The starting design is a 119-residue nanobody modelled against small ribosomal subunit protein uS10. All structures and effects on binding here are computed, from a prediction model's assessment of the interface, rather than measured.

Target: MFLHSCICSLQFMPKGRIRVRLKAYDARIIDACCQQILDTAIRTGAKVIGPVPLPTDKQHFNVARSPFTDKDSREDFMIKTHKRLIDIVEPTDKTIDQLMHLELPAGVDIEIKM

Starting design: QVQLQESGGGLVQAGGSLRLSCAASGFTSPILIMGWYRQAPGKEREFVAAIHRDGDAYYADSVKGRFTISRDNAKNTVYLQMNSLKPEDTAVYYCAALGYGYGGLRSYWGQGTQVTVSS

Folding the sequences together gives this model.
Amino acid sequence: MFLHSCICSLQFMPKGRIRVRLKAYDARIIDACCQQILDTAIRTGAKVIGPVPLPTDKQHFNVARSPFTDKDSREDFMIKTHKRLIDIVEPTDKTIDQLMHLELPAGVDIEIKM
Amino acid sequence: QVQLQESGGGLVQAGGSLRLSCAASGFTSPILIMGWYRQAPGKEREFVAAIHRDGDAYYADSVKGRFTISRDNAKNTVYLQMNSLKPEDTAVYYCAALGYGYGGLRSYWGQGTQVTVSS
């Protein structure tokens, strides 16, 4: 920071923010993927906010145990969709390059907003 | 099977223009990011430009103001308009796409198209 011209010439606006949203049915998988993304961003010199857990989507299903049983013989199933948010701040050209080389396993859905 | 096919490369004089195209097929979801890389002989592959499916674009500093990336989501096609070409832009240009083919998220790469800029 320069003493005599610190206001107008010393602060560069970041190129922007990359917002990464992940969804998965398995929390262990989503957390591993979040760590992979964090490591990538940090190695390229970007700053990271998160991962922030977003509200888990819960979907209930009621299924009869047999098509020939009465309604009182039913089972409930719940499917949880875990969600995480990561913000990458001040991404570099190398950050974009590394995101283009990203590999995630099946069972993780990702949205990247640039 | 995921396939990326580049076209539009060729020989051009310095100061000229070329437009590259890359058509993608075999993805199971809308492609998240499409982009272009290039590799000159004896050098490592370098990032050129990328465009998100929402239309937000990002460029390497060496090509800003000269190259424009665009995409047609209905055709799964990305374009690179290259203007004010320099001999330093001579390279094989590769199309890249980040998306879902079979299995998880990963990058896919084309075979490349040669761009040669003569002085």
């Amino acid at each position: 920071m320069f003493l005599h011209s610190c206001i107008c010439s010393l602060q560069f606006m970041p190129k922007g923010r990359i917002r990464v949203r992940l969804k998965a049915y398995d929390a262990r998988i989503i957390d591993a993927c979040c760590q992979q993304i964090l490591d990538t961003a940090i190695r390229t010199g970007a700053k990271v906010i998160g991962p922030v857990p977003l509200p888990t989507d819960k979907q209930h299903f009621n299924v009869a145990r047999s098509p020939f049983t009465d309604k009182d013989s039913r089972e409930d199933f719940m499917i949880k969709t875990h969600k995480r948010l990561i913000d990458i701040v001040e991404p570099t050209d190398k950050t974009i390059d590394q995101l283009m080389h990203l590999e995630l396993p099946a069972g993780v859905d990702i949205e990247i907003k640039m | 099977q995921v396939q990326l096919q580049e076209s539009g490369g060729g020989l051009v004089q310095a100061g000229g223009s070329l437009r590259l195209s890359c058509a993608a097929s075999g993805f199971t979801s809308p492609i998240l990011i499409m982009g272009w890389y290039r590799q000159a002989p004896g050098k490592e592959r370098e990032f050129v430009a990328a465009i998100h499916r929402d239309g937000d674009a990002y460029y390497a500093d060496s090509v800003k103001g000269r190259f424009t990336i665009s995409r047609d989501n209905a055709k799964n096609t990305v374009y690179l308009q290259m203007n004010s070409l320099k001999p330093e832009d001579t390279a094989v240009y590769y199309c890249a796409a980040l998306g879902y083919g079979y299995g998880g998220l990963r990058s896919y790469w084309g075979q490349g198209t040669q761009v040669t800029v003569s002085s």

Numbering is sequential along each chain, not by an antibody scheme, and residues are the binder's unless labelled as the target's. Framework residues Tyr37, Phe47 and Trp109 lie along a target helix bearing Ile96, Asp97, Met100 and His101. Ile33 of CDR1 also meets target Met100, while His52 of CDR2 hydrogen-bonds to the backbone of target Ile112. In CDR3, Tyr100 bonds to the backbone of target Val108 and Ile110, and Leu105 rests against the loop following the helix.

Q: Is G101E predicted to be a favourable change for binding?

A: No, unfavourable. Gly101 in CDR3 has no steady target contact, and with glutamate the binder cannot be placed confidently. No lost contact explains this, though the loop may need glycine's flexibility. The starting design stays.

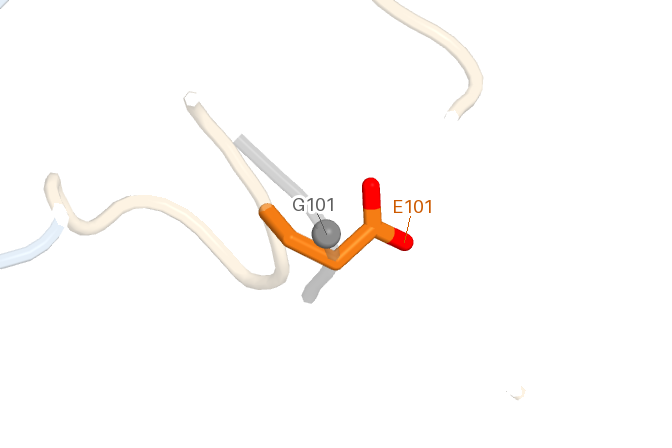
G101E on the earlier pose, with the old residue gray and the new orange; target residues, blue in close-ups, are too distant to draw. Each close-up shows one of several predicted models, with close polar atoms joined by dashes; only those that persist from model to model count as bonds in the text.

Q: What verdict does the prediction give L105K?

A: Unfavourable; predicted binding goes down. Leu105 nestles against target Leu102, Leu104 and Ile110, and shares a backbone hydrogen bond with target Leu104. Lysine yields no reliable pose, probably because a charge suits this hydrophobic patch poorly. Leucine stays.

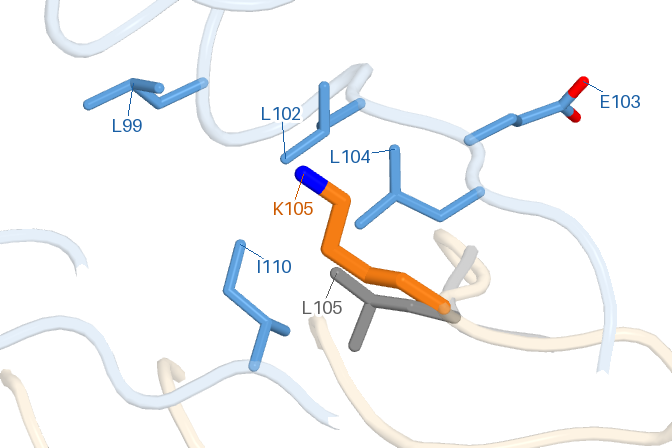
L105K on the earlier pose, near target Leu102, Leu104 and Ile110.

Q: Does G104P make the modelled binder stickier?

A: No, it is predicted to be less sticky. Gly104 in CDR3 grazes target Leu104, Pro105 and Ala106, and the proline variant's placement is uncertain. Proline restricts the backbone and may distort this stretch, so it is dropped.

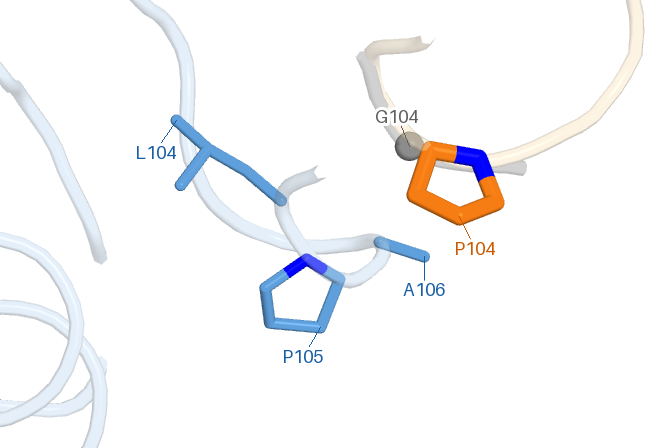
G104P on the earlier pose, beside target Leu104, Pro105 and Ala106.

Q: With I33L, is the binder expected to become less sticky?

A: No, it is expected to become stickier. Both isomers lean on target Met100 and Met114 from CDR1, but with leucine present, Ala50 also reaches target Met100. Moving the side chain's branch probably improves the fit around that methionine. This becomes the best design so far.

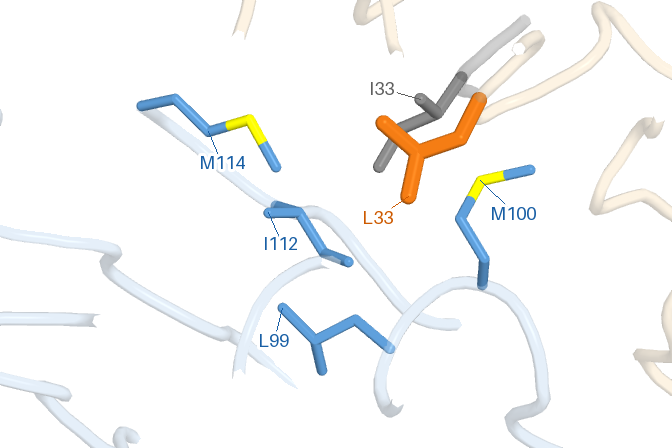
I33L beside target Met100 and Met114.

Q: True or false: L33Y, Y59W and G103A together boost predicted affinity.

A: False; predicted affinity falls sharply, and no dependable pose emerges. Leu33 sits against target Met100 and Met114, whereas Tyr59 in CDR2 and Gly103 in CDR3 only brush target Asp93 and Ala106, respectively. Tyrosine may crowd the methionines, but this trial cannot separate the changes. None is kept.

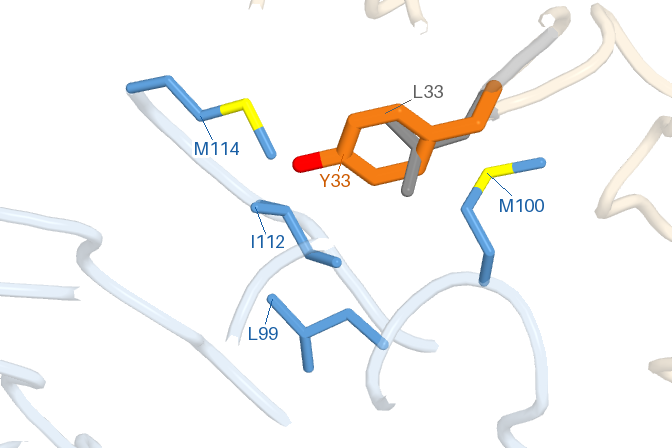
L33Y on the earlier pose, near target Met100 and Met114.

Q: Could you say whether L32F is favourable for modelled binding?

A: It is predicted to be unfavourable. Leu32 in CDR1 contacts target Ile112, while phenylalanine shifts along the strand to target Ile110 and Glu111. Tyr100 gains packing with target Ile110, but Ala50 loses target Met100. The ring may nudge the binder out of register, and Leu32 stays.

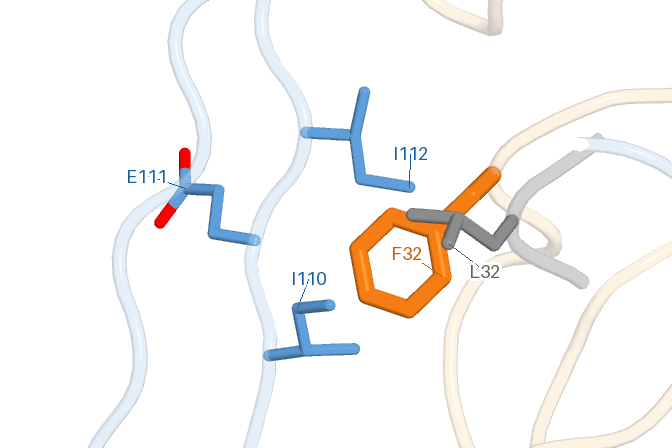
L32F beside target Ile110, Glu111 and Ile112.

Q: What is the computed verdict on L33R, A50G and A96Y together?

A: Very unfavourable; computed binding drops steeply, leaving no convincing pose. Leu33 and CDR2's Ala50 press on target Met100, and CDR3's Ala96 skims it. Added charge, lost packing or added bulk could each disturb this nonpolar cluster. All are discarded.

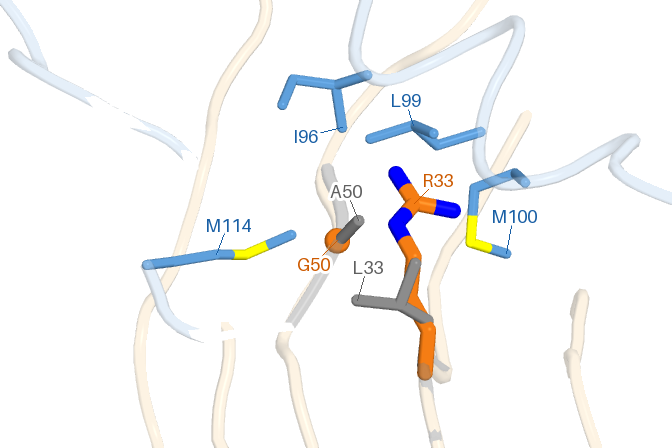
L33R and A50G on the earlier pose, near target Ile96, Met100 and Met114.

Q: Do H52F, G104R and L105F together make the modelled binder stickier?

A: Yes, stickier by prediction. His52 touches target Ile112 and Met114; Phe52 gives up its hydrogen bond and settles among hydrophobic target Ile18, Ile96 and Ile112. Arg104 adds a salt bridge to target Glu103, and Phe105 keeps leucine's contacts.

Elsewhere, Tyr58, Ala96 and Tyr100 gain packing, while Leu33 and Tyr58 leave target Met114 and Ala50 leaves target Met100. No single change can take the credit, and all three enter the best design so far.

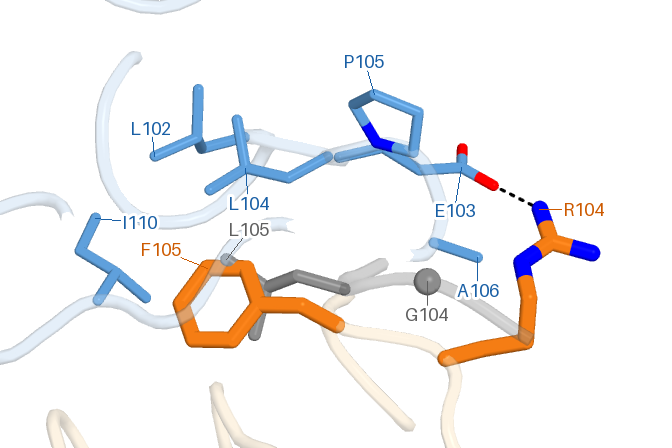
L105F and G104R near target Leu102, Glu103, Leu104 and Ile110.

Q: With M34S, Y100M and R106V, is the binder predicted to become less sticky?

A: Yes, far less sticky in the prediction, with no trustworthy placement. Met34 in CDR1 hardly reaches target Met100, Tyr100 bonds to the target backbone, and Arg106 in CDR3 lies against target Glu103. Losing the CDR3 contacts could matter, as could shrinking a methionine that usually supports the nanobody core. None is carried forward.

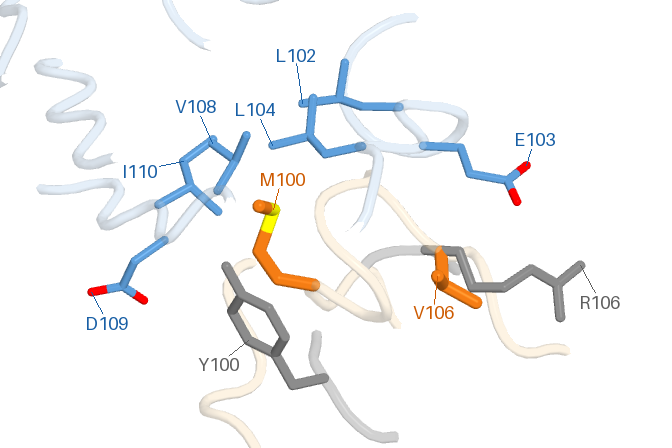
Y100M and R106V on the earlier pose, near target Glu103, Val108 and Ile110.

Q: True or false: F52I raises computed affinity.

A: False; computed affinity goes down a long way. Phe52 spans target Ile18, Ile96 and Ile112, whereas isoleucine merely grazes the first. Although Leu33 picks up target Ile96, the smaller side chain apparently leaves this patch underfilled. Phe52 stays.

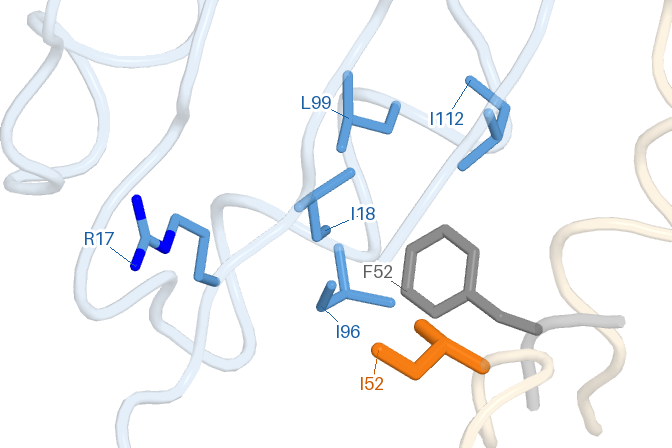
F52I near target Ile18, Ile96 and Ile112.

Q: Is Y58W expected to be favourable for binding?

A: No, unfavourable. Tyr58 in CDR2 rests on target Pro91 and Ile96, and tryptophan adds target Gly16, Thr92 and Asp93. New salt bridges join Asp56 to target Lys15 and Lys64 to target Asp93. However, Phe47 loses target Asp93 and Ile96, and Phe52 exchanges target Ile18 for Met114. The larger ring seems to displace more valuable packing, so Tyr58 stays.

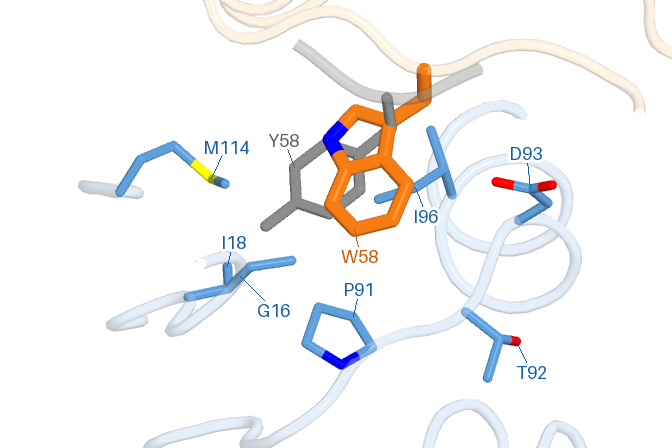
Y58W near target Gly16, Pro91, Thr92, Asp93 and Ile96.

Q: What verdict does modelling give R104K?

A: Neutral; modelled binding is flat. Lysine keeps the positive charge but loses the salt bridge to target Glu103 and finds no lasting partner. The bridge seems to contribute little, as is common where water competes for charged groups. Arg104 stays.

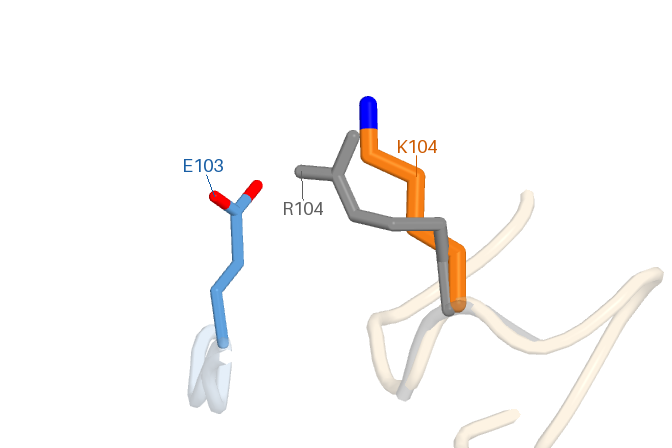
R104K with target Glu103.

Q: Is R104Y expected to make the binder stickier?

A: No, about equally sticky. Tyrosine removes both the charge and the bridge to target Glu103, and makes no stable contact of its own. The position appears tolerant of different side chains, with proline's backbone constraint a separate matter. Arg104 is retained.

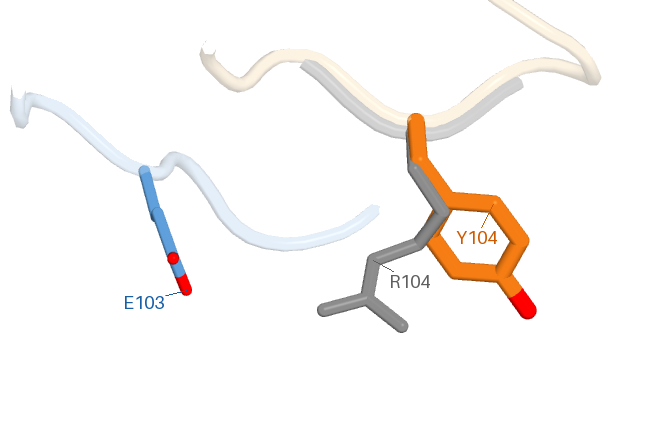
R104Y with target Glu103.

Q: With F52M, does the modelled binder become less sticky?

A: Yes, it is predicted to be much less sticky. Methionine keeps target Ile18 and reaches Met114, but lets go of target Ile96 and Ile112. Phe47 also loses target Asp93 and Ile96, though Leu33 gains the latter. As with isoleucine, hydrophobicity alone seems no substitute for a broad, rigid ring. Phe52 stays.

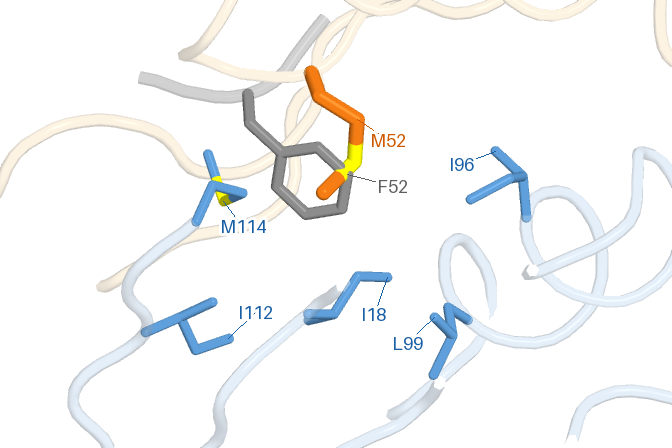
F52M near target Ile18, Ile96, Ile112 and Met114.

Q: True or false: G35P, L98M and F105G together increase predicted affinity.

A: False; predicted affinity stays level. Pro35 in CDR1 turns a glancing contact with target Met100 into packing, and Met98 in CDR3 engages target Leu99, Met100, Leu102 and Leu104, a surface Leu98 only skirts. Phe52 and Tyr58 also gain contacts. Against this, Gly105 keeps only its backbone bond, and Tyr37 loses much of its hold on the helix. Gains and losses may cancel, and the best design so far stands.

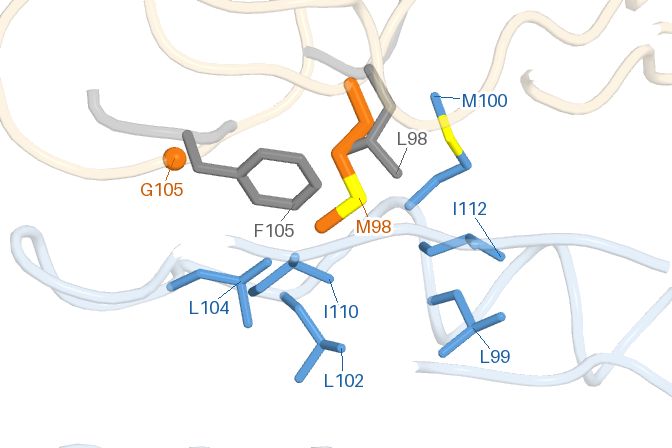
L98M and F105G near target Leu99, Met100, Leu102 and Leu104.

Q: Would D54I be a favourable change for computed binding?

A: No, it is computed to be unfavourable. Neither residue at this CDR2 position holds a steady target contact, and Phe52 and Tyr58 both gain target Met114, so the contacts do not explain the decline. Aspartate may better suit an exposed turn, and it stays.

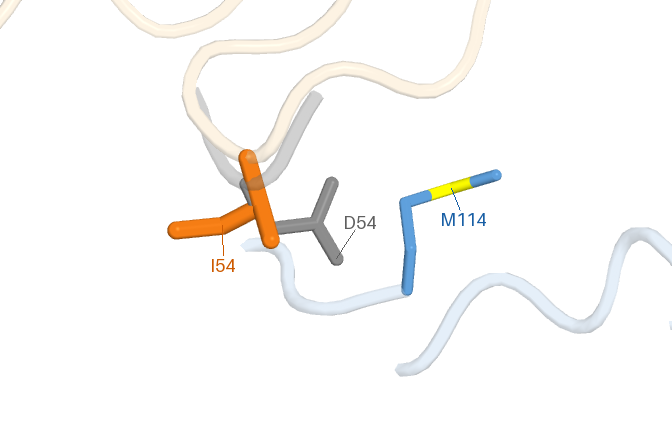
D54I with target Met114.

Q: What is the predicted verdict on F105V?

A: Favourable; predicted binding goes up. Valine gives up target Leu102 but keeps the backbone bond and the packing against target Leu104 and Ile110. Leu98 takes over target Leu102 and Leu33 gains target Leu99, although Tyr100 and Ser107 lose bonds to the backbone of target Val108 and Met100, respectively. A compact side chain may let its neighbours settle closer. This becomes the best design so far.

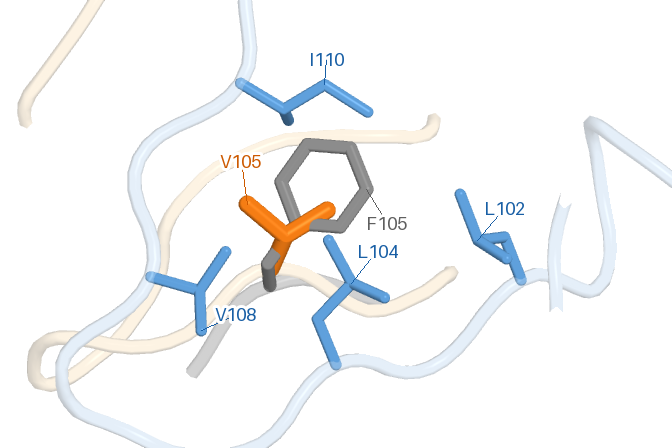
F105V near target Leu102, Leu104 and Ile110.

Q: Does V105L make the binder stickier in the prediction?

A: No, it is predicted to be about equally sticky. Leucine keeps valine's contacts and regains target Leu102. Tyr100 trades target Asp109 for the backbone of target Val108, and Arg104 meets target Ala106. Either aliphatic side chain seems to fit this patch, and Val105 stays.

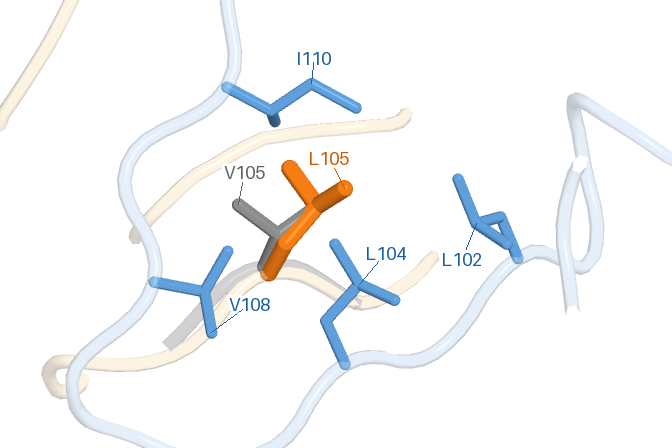
V105L near target Leu102, Leu104 and Ile110.

The best design overall carries I33L, H52F, G104R and L105V. It has a confidently modelled interface and is predicted to bind far better than the start.

Final design: QVQLQESGGGLVQAGGSLRLSCAASGFTSPILLMGWYRQAPGKEREFVAAIFRDGDAYYADSVKGRFTISRDNAKNTVYLQMNSLKPEDTAVYYCAALGYGYGRVRSYWGQGTQVTVSS

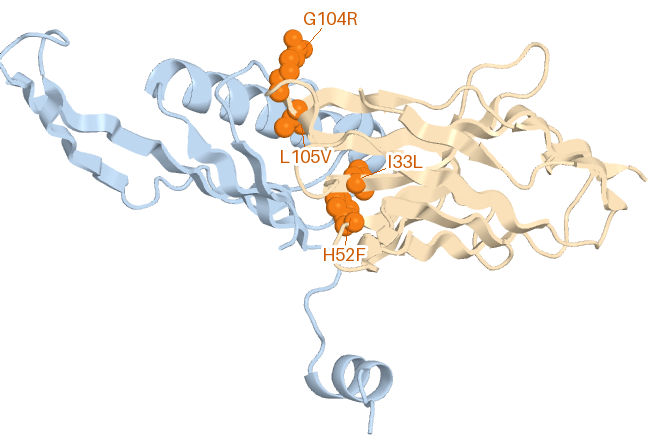
The final complex, with the target pale blue, the binder pale orange and side chains that differ from the start as orange spheres.

The predictions favor a binder that covers the target's hydrophobic helix and neighbouring strands with closely fitted side chains. Position 52 wants an aromatic ring across target Ile18, Ile96 and Ile112, as both isoleucine and methionine fall far short of phenylalanine. Position 33 prefers leucine to isoleucine against target Leu99 and Met100. Position 105 does best with valine or leucine beside target Leu104 and Ile110, its backbone bonded to the target loop.

Around these, the final model has Tyr37, Phe47 and Trp109 on the helix and Tyr100 on target Asp109 and Ile110, though none is tested alone. Asp54 and Asp56 pair with target Lys113, and Arg104 and Arg106 with target Glu103, but the Arg104 bridge appears dispensable.

The predictions argue against lysine at 105, proline at 104, larger side chains at 32 and 58, and combinations that bring bulk or charge to position 33. They also favor keeping Gly101 and Asp54, where substitutions cost predicted binding even without a steady contact to lose. Extra contacts at the rim appear to be a poor trade when they loosen the central packing.